The target is the pyrophosphatase PpaX.

Target sequence: MIDTVLFDLDGTIIDTNELIITTFLHVIQKNQLRPHTREEIIPYMGMTLEHQLQVFSGREEVADLVADYRKYNRERHDELVGEFPYVKEVLGKLHDRGITLGVVTTKIRETAMLALERFGLLEYMQAIVTVEDVEHPKPHPEPILTALEQLKASPDRTLMVGDSAADLQCAHAAGVLSAGVAWSLKGVEELQKYEPDFILKDMTDLYGVLGWEPVNP

Starting minibinder: QRENINPAADPSVVEEILDRVEARLAELRAERDAIRAAGLEGTPEGLEARAERLRALRLISRQLNLVASNPQFAERVREARETVAELQ

The predicted pose of the binder on its target:
Amino acid sequence: MIDTVLFDLDGTIIDTNELIITTFLHVIQKNQLRPHTREEIIPYMGMTLEHQLQVFSGREEVADLVADYRKYNRERHDELVGEFPYVKEVLGKLHDRGITLGVVTTKIRETAMLALERFGLLEYMQAIVTVEDVEHPKPHPEPILTALEQLKASPDRTLMVGDSAADLQCAHAAGVLSAGVAWSLKGVEELQKYEPDFILKDMTDLYGVLGWEPVNP
Amino acid sequence: QRENINPAADPSVVEEILDRVEARLAELRAERDAIRAAGLEGTPEGLEARAERLRALRLISRQLNLVASNPQFAERVREARETVAELQ
């Protein structure tokens, strides 16, 4: 029986897709880098910020671009961050029924906390593992293992929910169950290549994954 | 491929995965043995514990498959798979 659910943040429980894409386009234009389309940015979303900027700039040293990204991202956060359908409702119900919830993200803590607080999700989370908490980010198992240790959770009763290959690979290496989300910008066909244990059409599919009976049997 | 980490390519990752798998298998064996010693195998409690064990073994087998391509660890993978089979 699953008693613990871990979530990726960006693109899974918080709709930061427009914020992230717009911030990269801004940084690219401001710094006169090679222009990129949204379609060229999307495959790299979910990786660390430093790595993404190295790819888009062709530079090894990107600290100036990271600083520009974080400034613009923070300034536009409240305007451009949204919700995915049912997420707050479902996470609230899971929490109220005693499911342990946590976040495992490549985001830095400051922006992760902003998003979770803005949408009233922070109160449900018993662990928040960010890029700053680990030496090796996803798909390395360390971030999930770190969350399991903090939560005193059993891997065999834990589900990782995410929108990218790194999430699914991290889950499998850590020995936990995996769910890919159908609202991923990467697309369900791409996620299925990594053989997730579940695909969620929307967040309410978690009720069935947890073995909860329909309201009216 | 440049955005993927293959766990089997990094020996330190394989070592950590195998250490955790071996420890978990030892726990599962001890739990099975305790249920047997208490005479509980056929009870609702014992059947539920077995279902939980089988789930854990399925996830362990997936971890072993991830690292099985690394010949440096072939003996540890073989031994772990034998324990998986024993505990089913």

All structures and binding effects described here were predicted computationally, and none is an experimental result.

## Design 1: Leu59 to Phe

Leu59, in the binder's second helix, rested against target Asp156, Gly175 and Leu177. Substituting Phe was predicted to weaken binding greatly, so the starting design remained the current lead. No reliable complex emerged. The site probably accommodates a branched side chain more easily than a rigid ring.

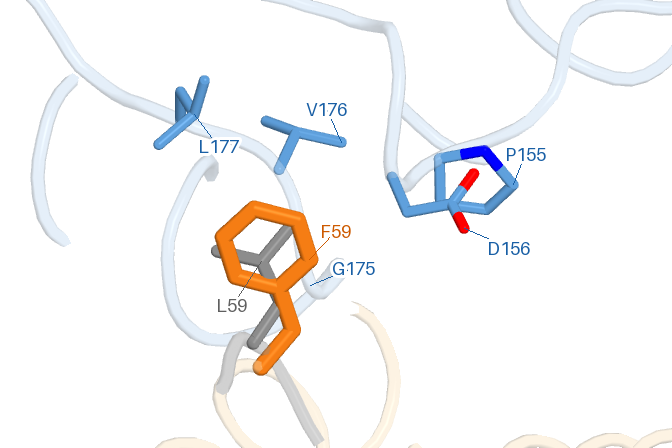
Binder Leu59 to Phe, with the old side chain in gray, the new one in orange and target residues, including Asp156, Gly175 and Leu177, in blue. In every panel, a dashed line is a polar contact in that particular model; some don't hold up in repeat predictions, and the text doesn't count them.

## Design 2: Glu52 to Trp, Leu59 to Lys

Leu59 became Lys, while Glu52, which grazed target Met1 from the same helix, became Trp. The result was a large predicted loss, with no dependable binding mode. Burying a charge beside target Leu177 could explain it, though the bulky Trp may share the blame.

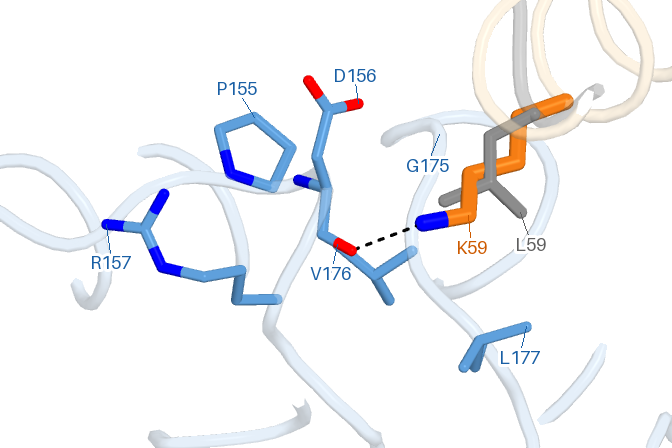
Binder Leu59 to Lys beside target Asp156, Gly175 and Leu177.

## Design 3: Glu3 to Arg

Glu3, in the binder's N-terminal loop, lay against target Met47. Switching to Arg left predicted binding about the same and was not carried forward. Arg touched target Pro43 instead and hydrogen-bonded to its backbone, apparently an even trade.

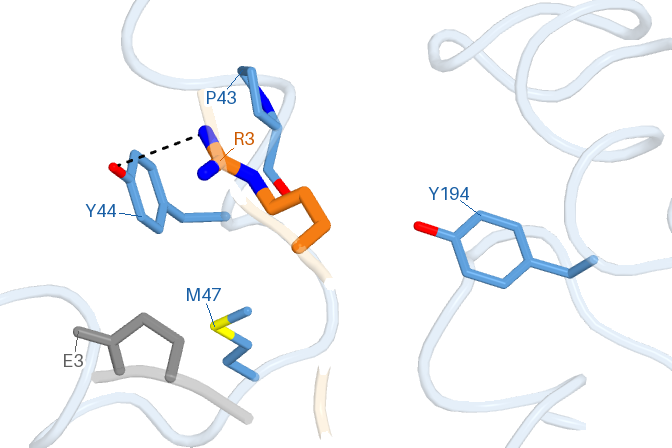
Binder Glu3 to Arg near target Pro43, Tyr44 and Met47, with the old binder overlaid on the new pose.

## Design 4: Ala56 to Arg

Ala56, in the binder's second helix, touched target Asp156. Arg here was predicted to diminish binding. It formed a salt bridge with Asp156 but also approached the positively charged target Arg157, and that repulsion may have outweighed the attraction.

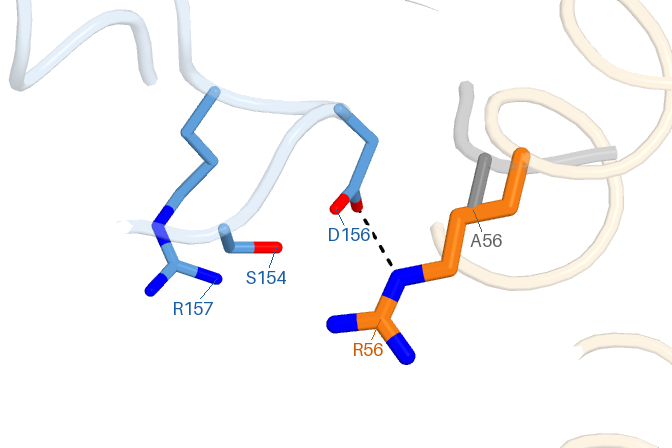
Binder Ala56 to Arg beside target Ser154, Asp156 and Arg157.

## Design 5: Glu3 to Asp, Val13 to Lys

Binder Glu3, next to target Met47, became Asp, and Val13, which met target His140 and Pro141 from the first helix, became Lys. A large predicted loss followed, and the binder could not be placed reliably. Since position 3 had tolerated Arg, a charge in place of nonpolar Val13 is the likelier cause, although neither substitution was tested alone.

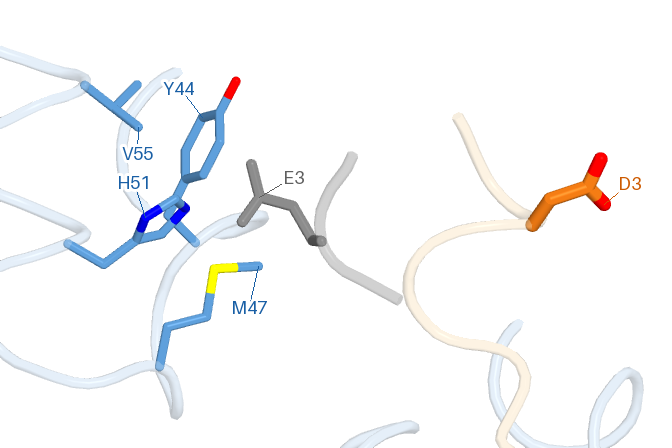
Binder Glu3 to Asp near target Tyr44 and Met47, with the variant overlaid on the earlier pose.

## Design 6: Pro7 to Val

Pro7, in the binder's loop, made no lasting contact with the target. Val made no appreciable difference to predicted binding and was not kept. It found no steady partner either, which probably explains the tolerance.

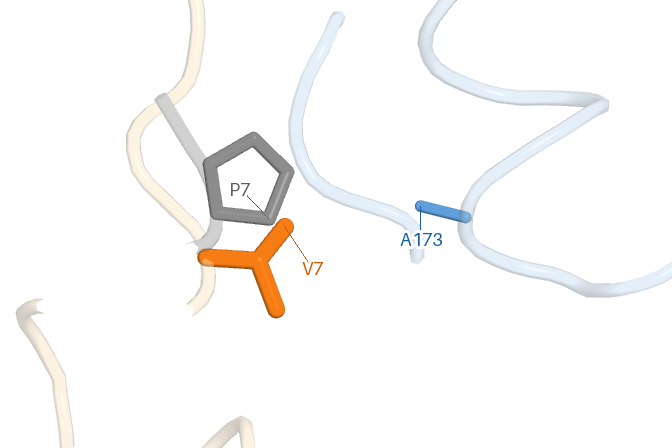
Binder Pro7 to Val, shown with target Ala173.

## Design 7: Arg2 to Pro

Arg2, near the binder's N-terminus, only brushed target Tyr44. Pro was predicted to boost binding, and this design became the current lead. The ring nestled against target Pro43, Tyr44 and Met47, while the backbone of binder Ile5 gained a hydrogen bond to target Gln169. Proline plausibly suits this largely nonpolar patch, and its restricted backbone may also steady the loop.

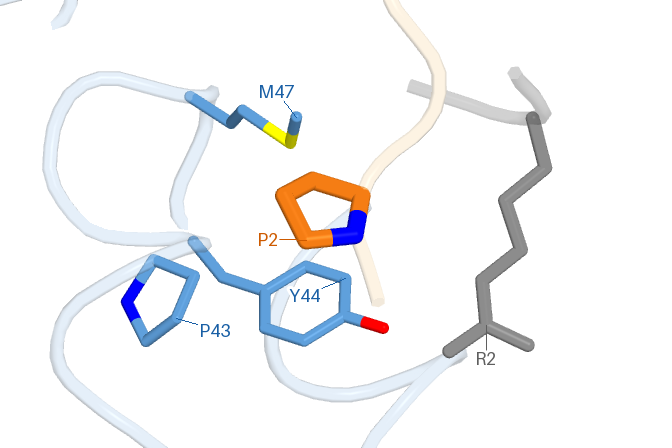
Binder Arg2 to Pro beside target Pro43, Tyr44 and Met47, with the old binder overlaid on the new pose.

## Design 8: Val13 to Ile, Arg24 to Gly

In the binder's first helix, Val13 touched target His140 and Pro141, and Arg24 formed a salt bridge with target Asp156. Changing them to Ile and Gly was predicted to weaken binding. Ile13 retained only His140, Gly24 had no steady partner, and binder Ile17 lost contact with Pro141. The missing salt bridge and glycine's poor helix propensity are plausible causes, but Ile13 may have contributed.

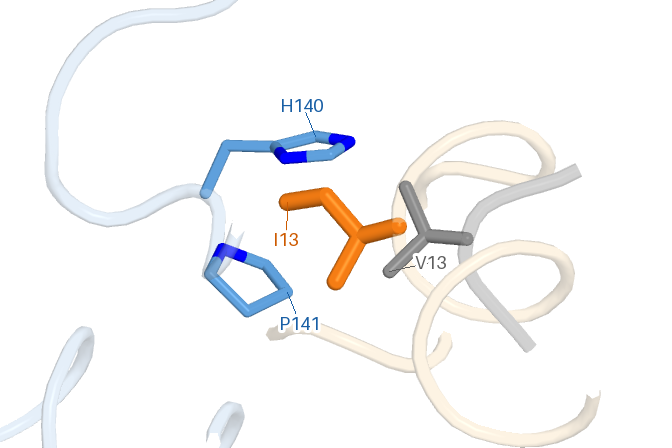
Binder Val13 to Ile beside target His140 and Pro141.

## Design 9: Gln1 to Ser, Arg62 to Glu

Binder Gln1 skimmed target Tyr44. Arg62, in the second helix, leaned on target His172, hydrogen-bonded to it and to the Val176 backbone, and formed a salt bridge with Asp197. Substituting Ser and Glu, respectively, brought a severe predicted loss and left the complex uncertain. The charge reversal is the main suspect, since Glu cannot donate those hydrogen bonds and would repel Asp197, but it was not tested separately.

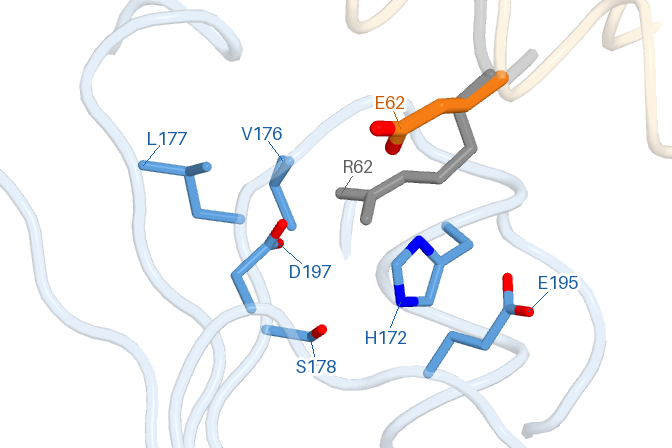
Binder Arg62 to Glu near target His172, Val176 and Asp197.

## Design 10: Ile17 to Tyr

Ile17, in the first helix of the current lead, contacted target Pro141 and Ala173. Tyr was predicted to diminish binding sharply. There was no trustworthy arrangement to inspect, but the ring may simply be too large for that space.

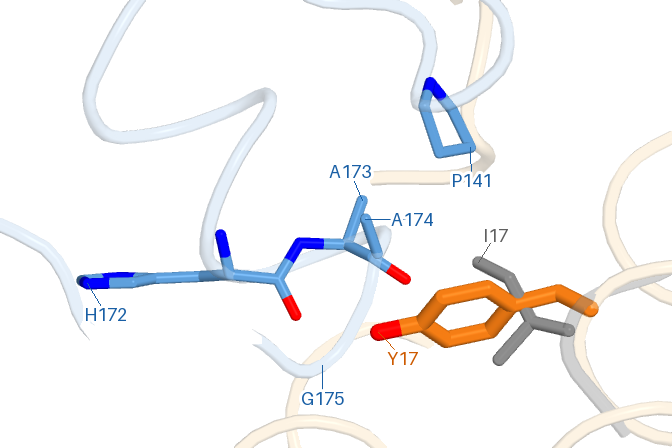
Binder Ile17 to Tyr near target Pro141 and Ala173, with the variant overlaid on the earlier pose.

## Design 11: Ile5 to Phe

In the binder's loop, Ile5 sat against target Pro139 and made a backbone hydrogen bond to target Gln169. Phe gave a predicted gain and joined Pro2 in the current lead. The hydrogen bond disappeared, but the residue now lay across target Pro139, His140 and Gln169. That broader packing probably more than compensated.

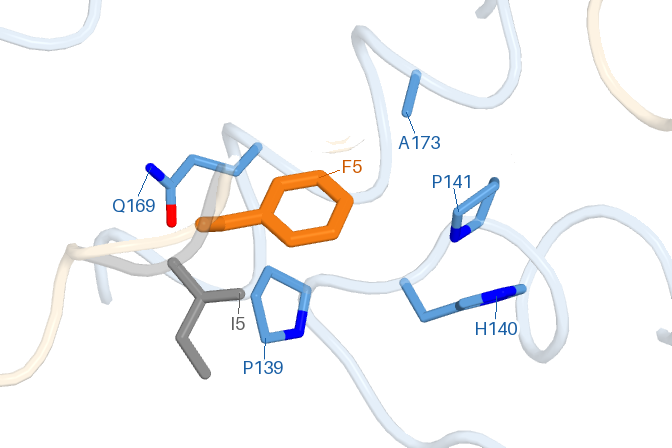
Binder Ile5 to Phe beside target Pro139, His140 and Gln169.

## Design 12: Glu52 to Ala

Binder Glu52 made only glancing contact with target Met1 and Asp156. Predicted binding was essentially unchanged with Ala, so Glu stayed. Ala had no steady contact, binder Glu3 left target Ala165, and binder Arg55 lost its hydrogen bond to the Asp156 backbone. These interactions seem to contribute little.

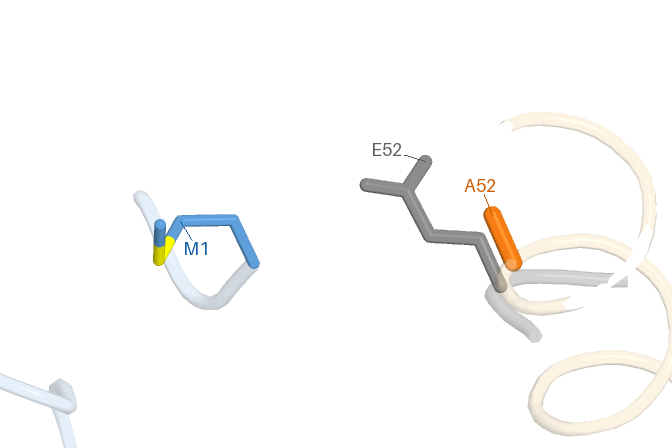
Binder Glu52 to Ala near target Met1.

## Design 13: Phe5 to Lys, Leu66 to Val

Binder Phe5 covered target Pro139, His140 and Gln169, while Leu66, in the second helix, met target His172 and Ala173. Together, Lys5 and Val66 were predicted to weaken binding substantially. Lys5 scarcely reached Pro139, Val66 kept only Ala173, and binder Arg62 lost its hydrogen bond to target Val176. New contacts from binder Pro7 and Gln63 apparently could not offset the thinner packing at both sites.

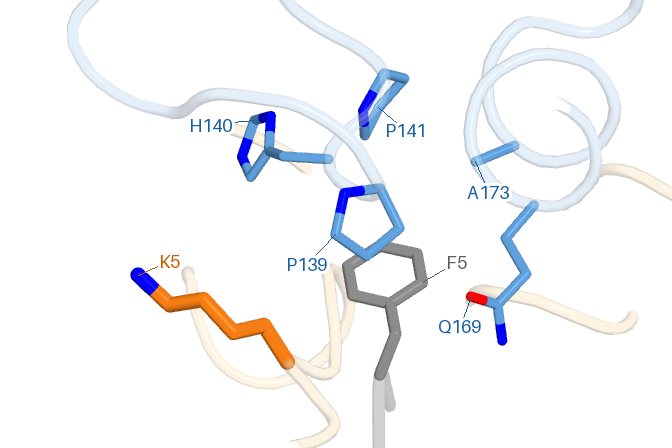
Binder Phe5 to Lys near target Pro139, His140 and Gln169.

## Design 14: Phe5 to Ile, Ala56 to Gly

Binder Phe5, on the patch around target Pro139, reverted to Ile, and Ala56, against target Asp156, became Gly. The predicted loss was large. Ile5 touched only Pro139, Gly56 hardly reached Asp156, and binder Leu66 lost target His172. Design 11 suggests that the reversion explains some of this, and Gly may also have loosened the second helix.

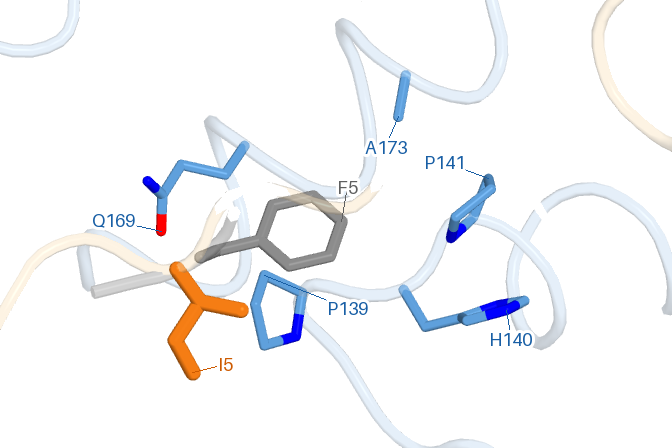
Binder Phe5 to Ile near target Pro139, His140 and Gln169.

## Design 15: Val13 to Leu, Arg55 to Thr

Binder Val13 lay against target His140 and Pro141, while Arg55, in the second helix, touched target Met1 and hydrogen-bonded to the Asp156 backbone. Leu13 with Thr55 was predicted to strengthen binding, and both entered the current lead. Leu kept both partners, and Thr only grazed Asp156. Binder Phe5 reached target Ala173 and the binder's Gln1 backbone hydrogen-bonded to target Tyr44, although binder Glu3 left target Ala165. The loop may have settled more favorably, but neither substitution can be credited alone.

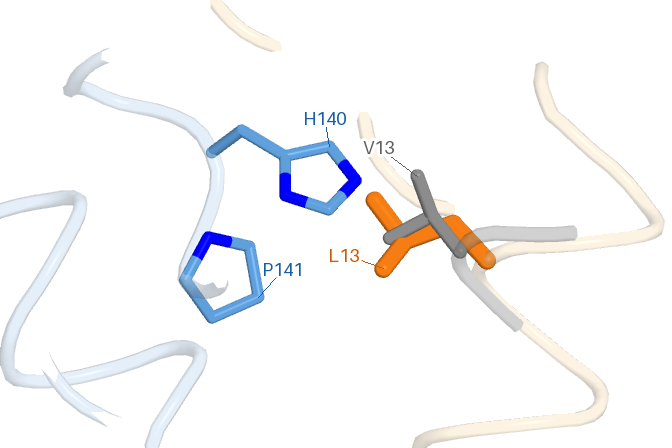
Binder Val13 to Leu beside target His140 and Pro141.

## Design 16: Leu13 to Phe, Glu16 to Ser

In the binder's first helix, Leu13 contacted target His140 and Pro141, and Glu16 lightly touched target Leu145. Substituting Phe and Ser produced a steep predicted loss. Phe kept the same partners and Ser had no steady one, so the contacts do not explain a drop this large. Crowding by the ring or a less stable helix are possibilities.

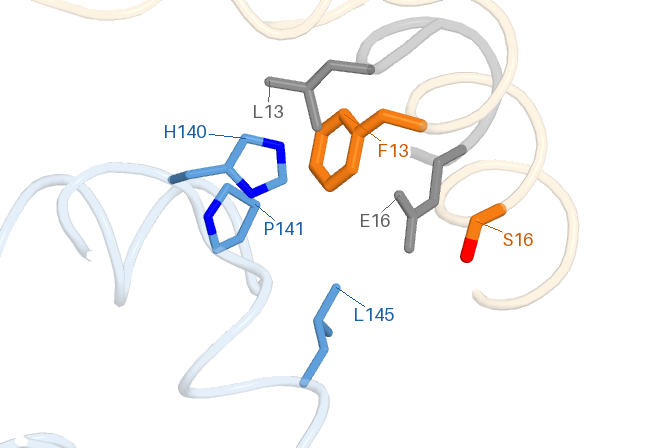
Binder Leu13 to Phe and Glu16 to Ser near target His140, Pro141 and Leu145.

## Design 17: Pro2 to Asp, Leu59 to Phe

Binder Pro2 rested on target Pro43, Tyr44 and Met47, and Leu59 on target Asp156, Gly175, Val176 and Leu177. Asp2 with Phe59 was predicted to diminish binding greatly. Asp2 made no lasting contact, and Phe59 retained only Asp156 and Leu177. Binder Gln1 also lost its hydrogen bond to target Tyr44, and binder Arg58 its salt bridge with target Asp197. Phe59 alone had been costly in design 1, and a charge at position 2 probably added to the damage.

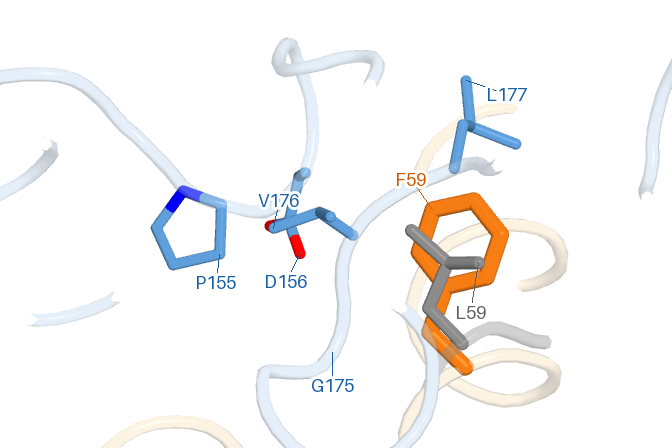
Binder Leu59 to Phe beside target Asp156, Gly175, Val176 and Leu177.

## What the predictions favor

Design 15 ranked best overall, with a large predicted gain over the start. It carried Arg2 to Pro, Ile5 to Phe, Val13 to Leu and Arg55 to Thr.

Its sequence: QPENFNPAADPSLVEEILDRVEARLAELRAERDAIRAAGLEGTPEGLEARAERLTALRLISRQLNLVASNPQFAERVREARETVAELQ

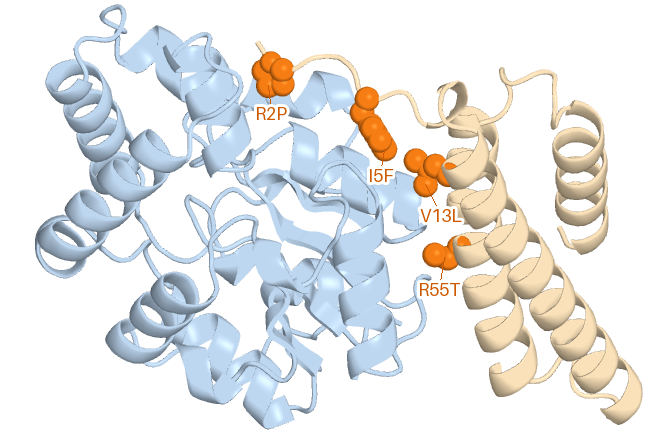
The whole final complex, with the target in pale blue, the binder in pale orange and the side chains that differ from the start as orange spheres.

In the binder's N-terminal loop, the predictions favor nonpolar rings: Pro2 against target Pro43, Tyr44 and Met47, and Phe5 across target Pro139, His140, Gln169 and Ala173. On the helices they favor aliphatic side chains, namely Leu13, Ile17, Leu59 and Leu66, with a small Ala at 56.

The modelled polar contacts are best left intact. Binder Arg24 pairs with target Asp156, and binder Arg58 and Arg62 with target Asp197. Arg62 also hydrogen-bonds to target His172 and Val176, as binder Gln63 does to the backbone of target Ala173. Binder positions 3, 7 and 52 each tolerated the one substitution tested alone there.

The predictions argue most directly against Tyr at 17, Phe at 59 and Arg at 56. Less certainly, because the evidence came from paired substitutions, they disfavor Asp at 2, Lys at 5, 13 or 59, Phe at 13, Glu at 62, Val at 66 and Gly within the helices.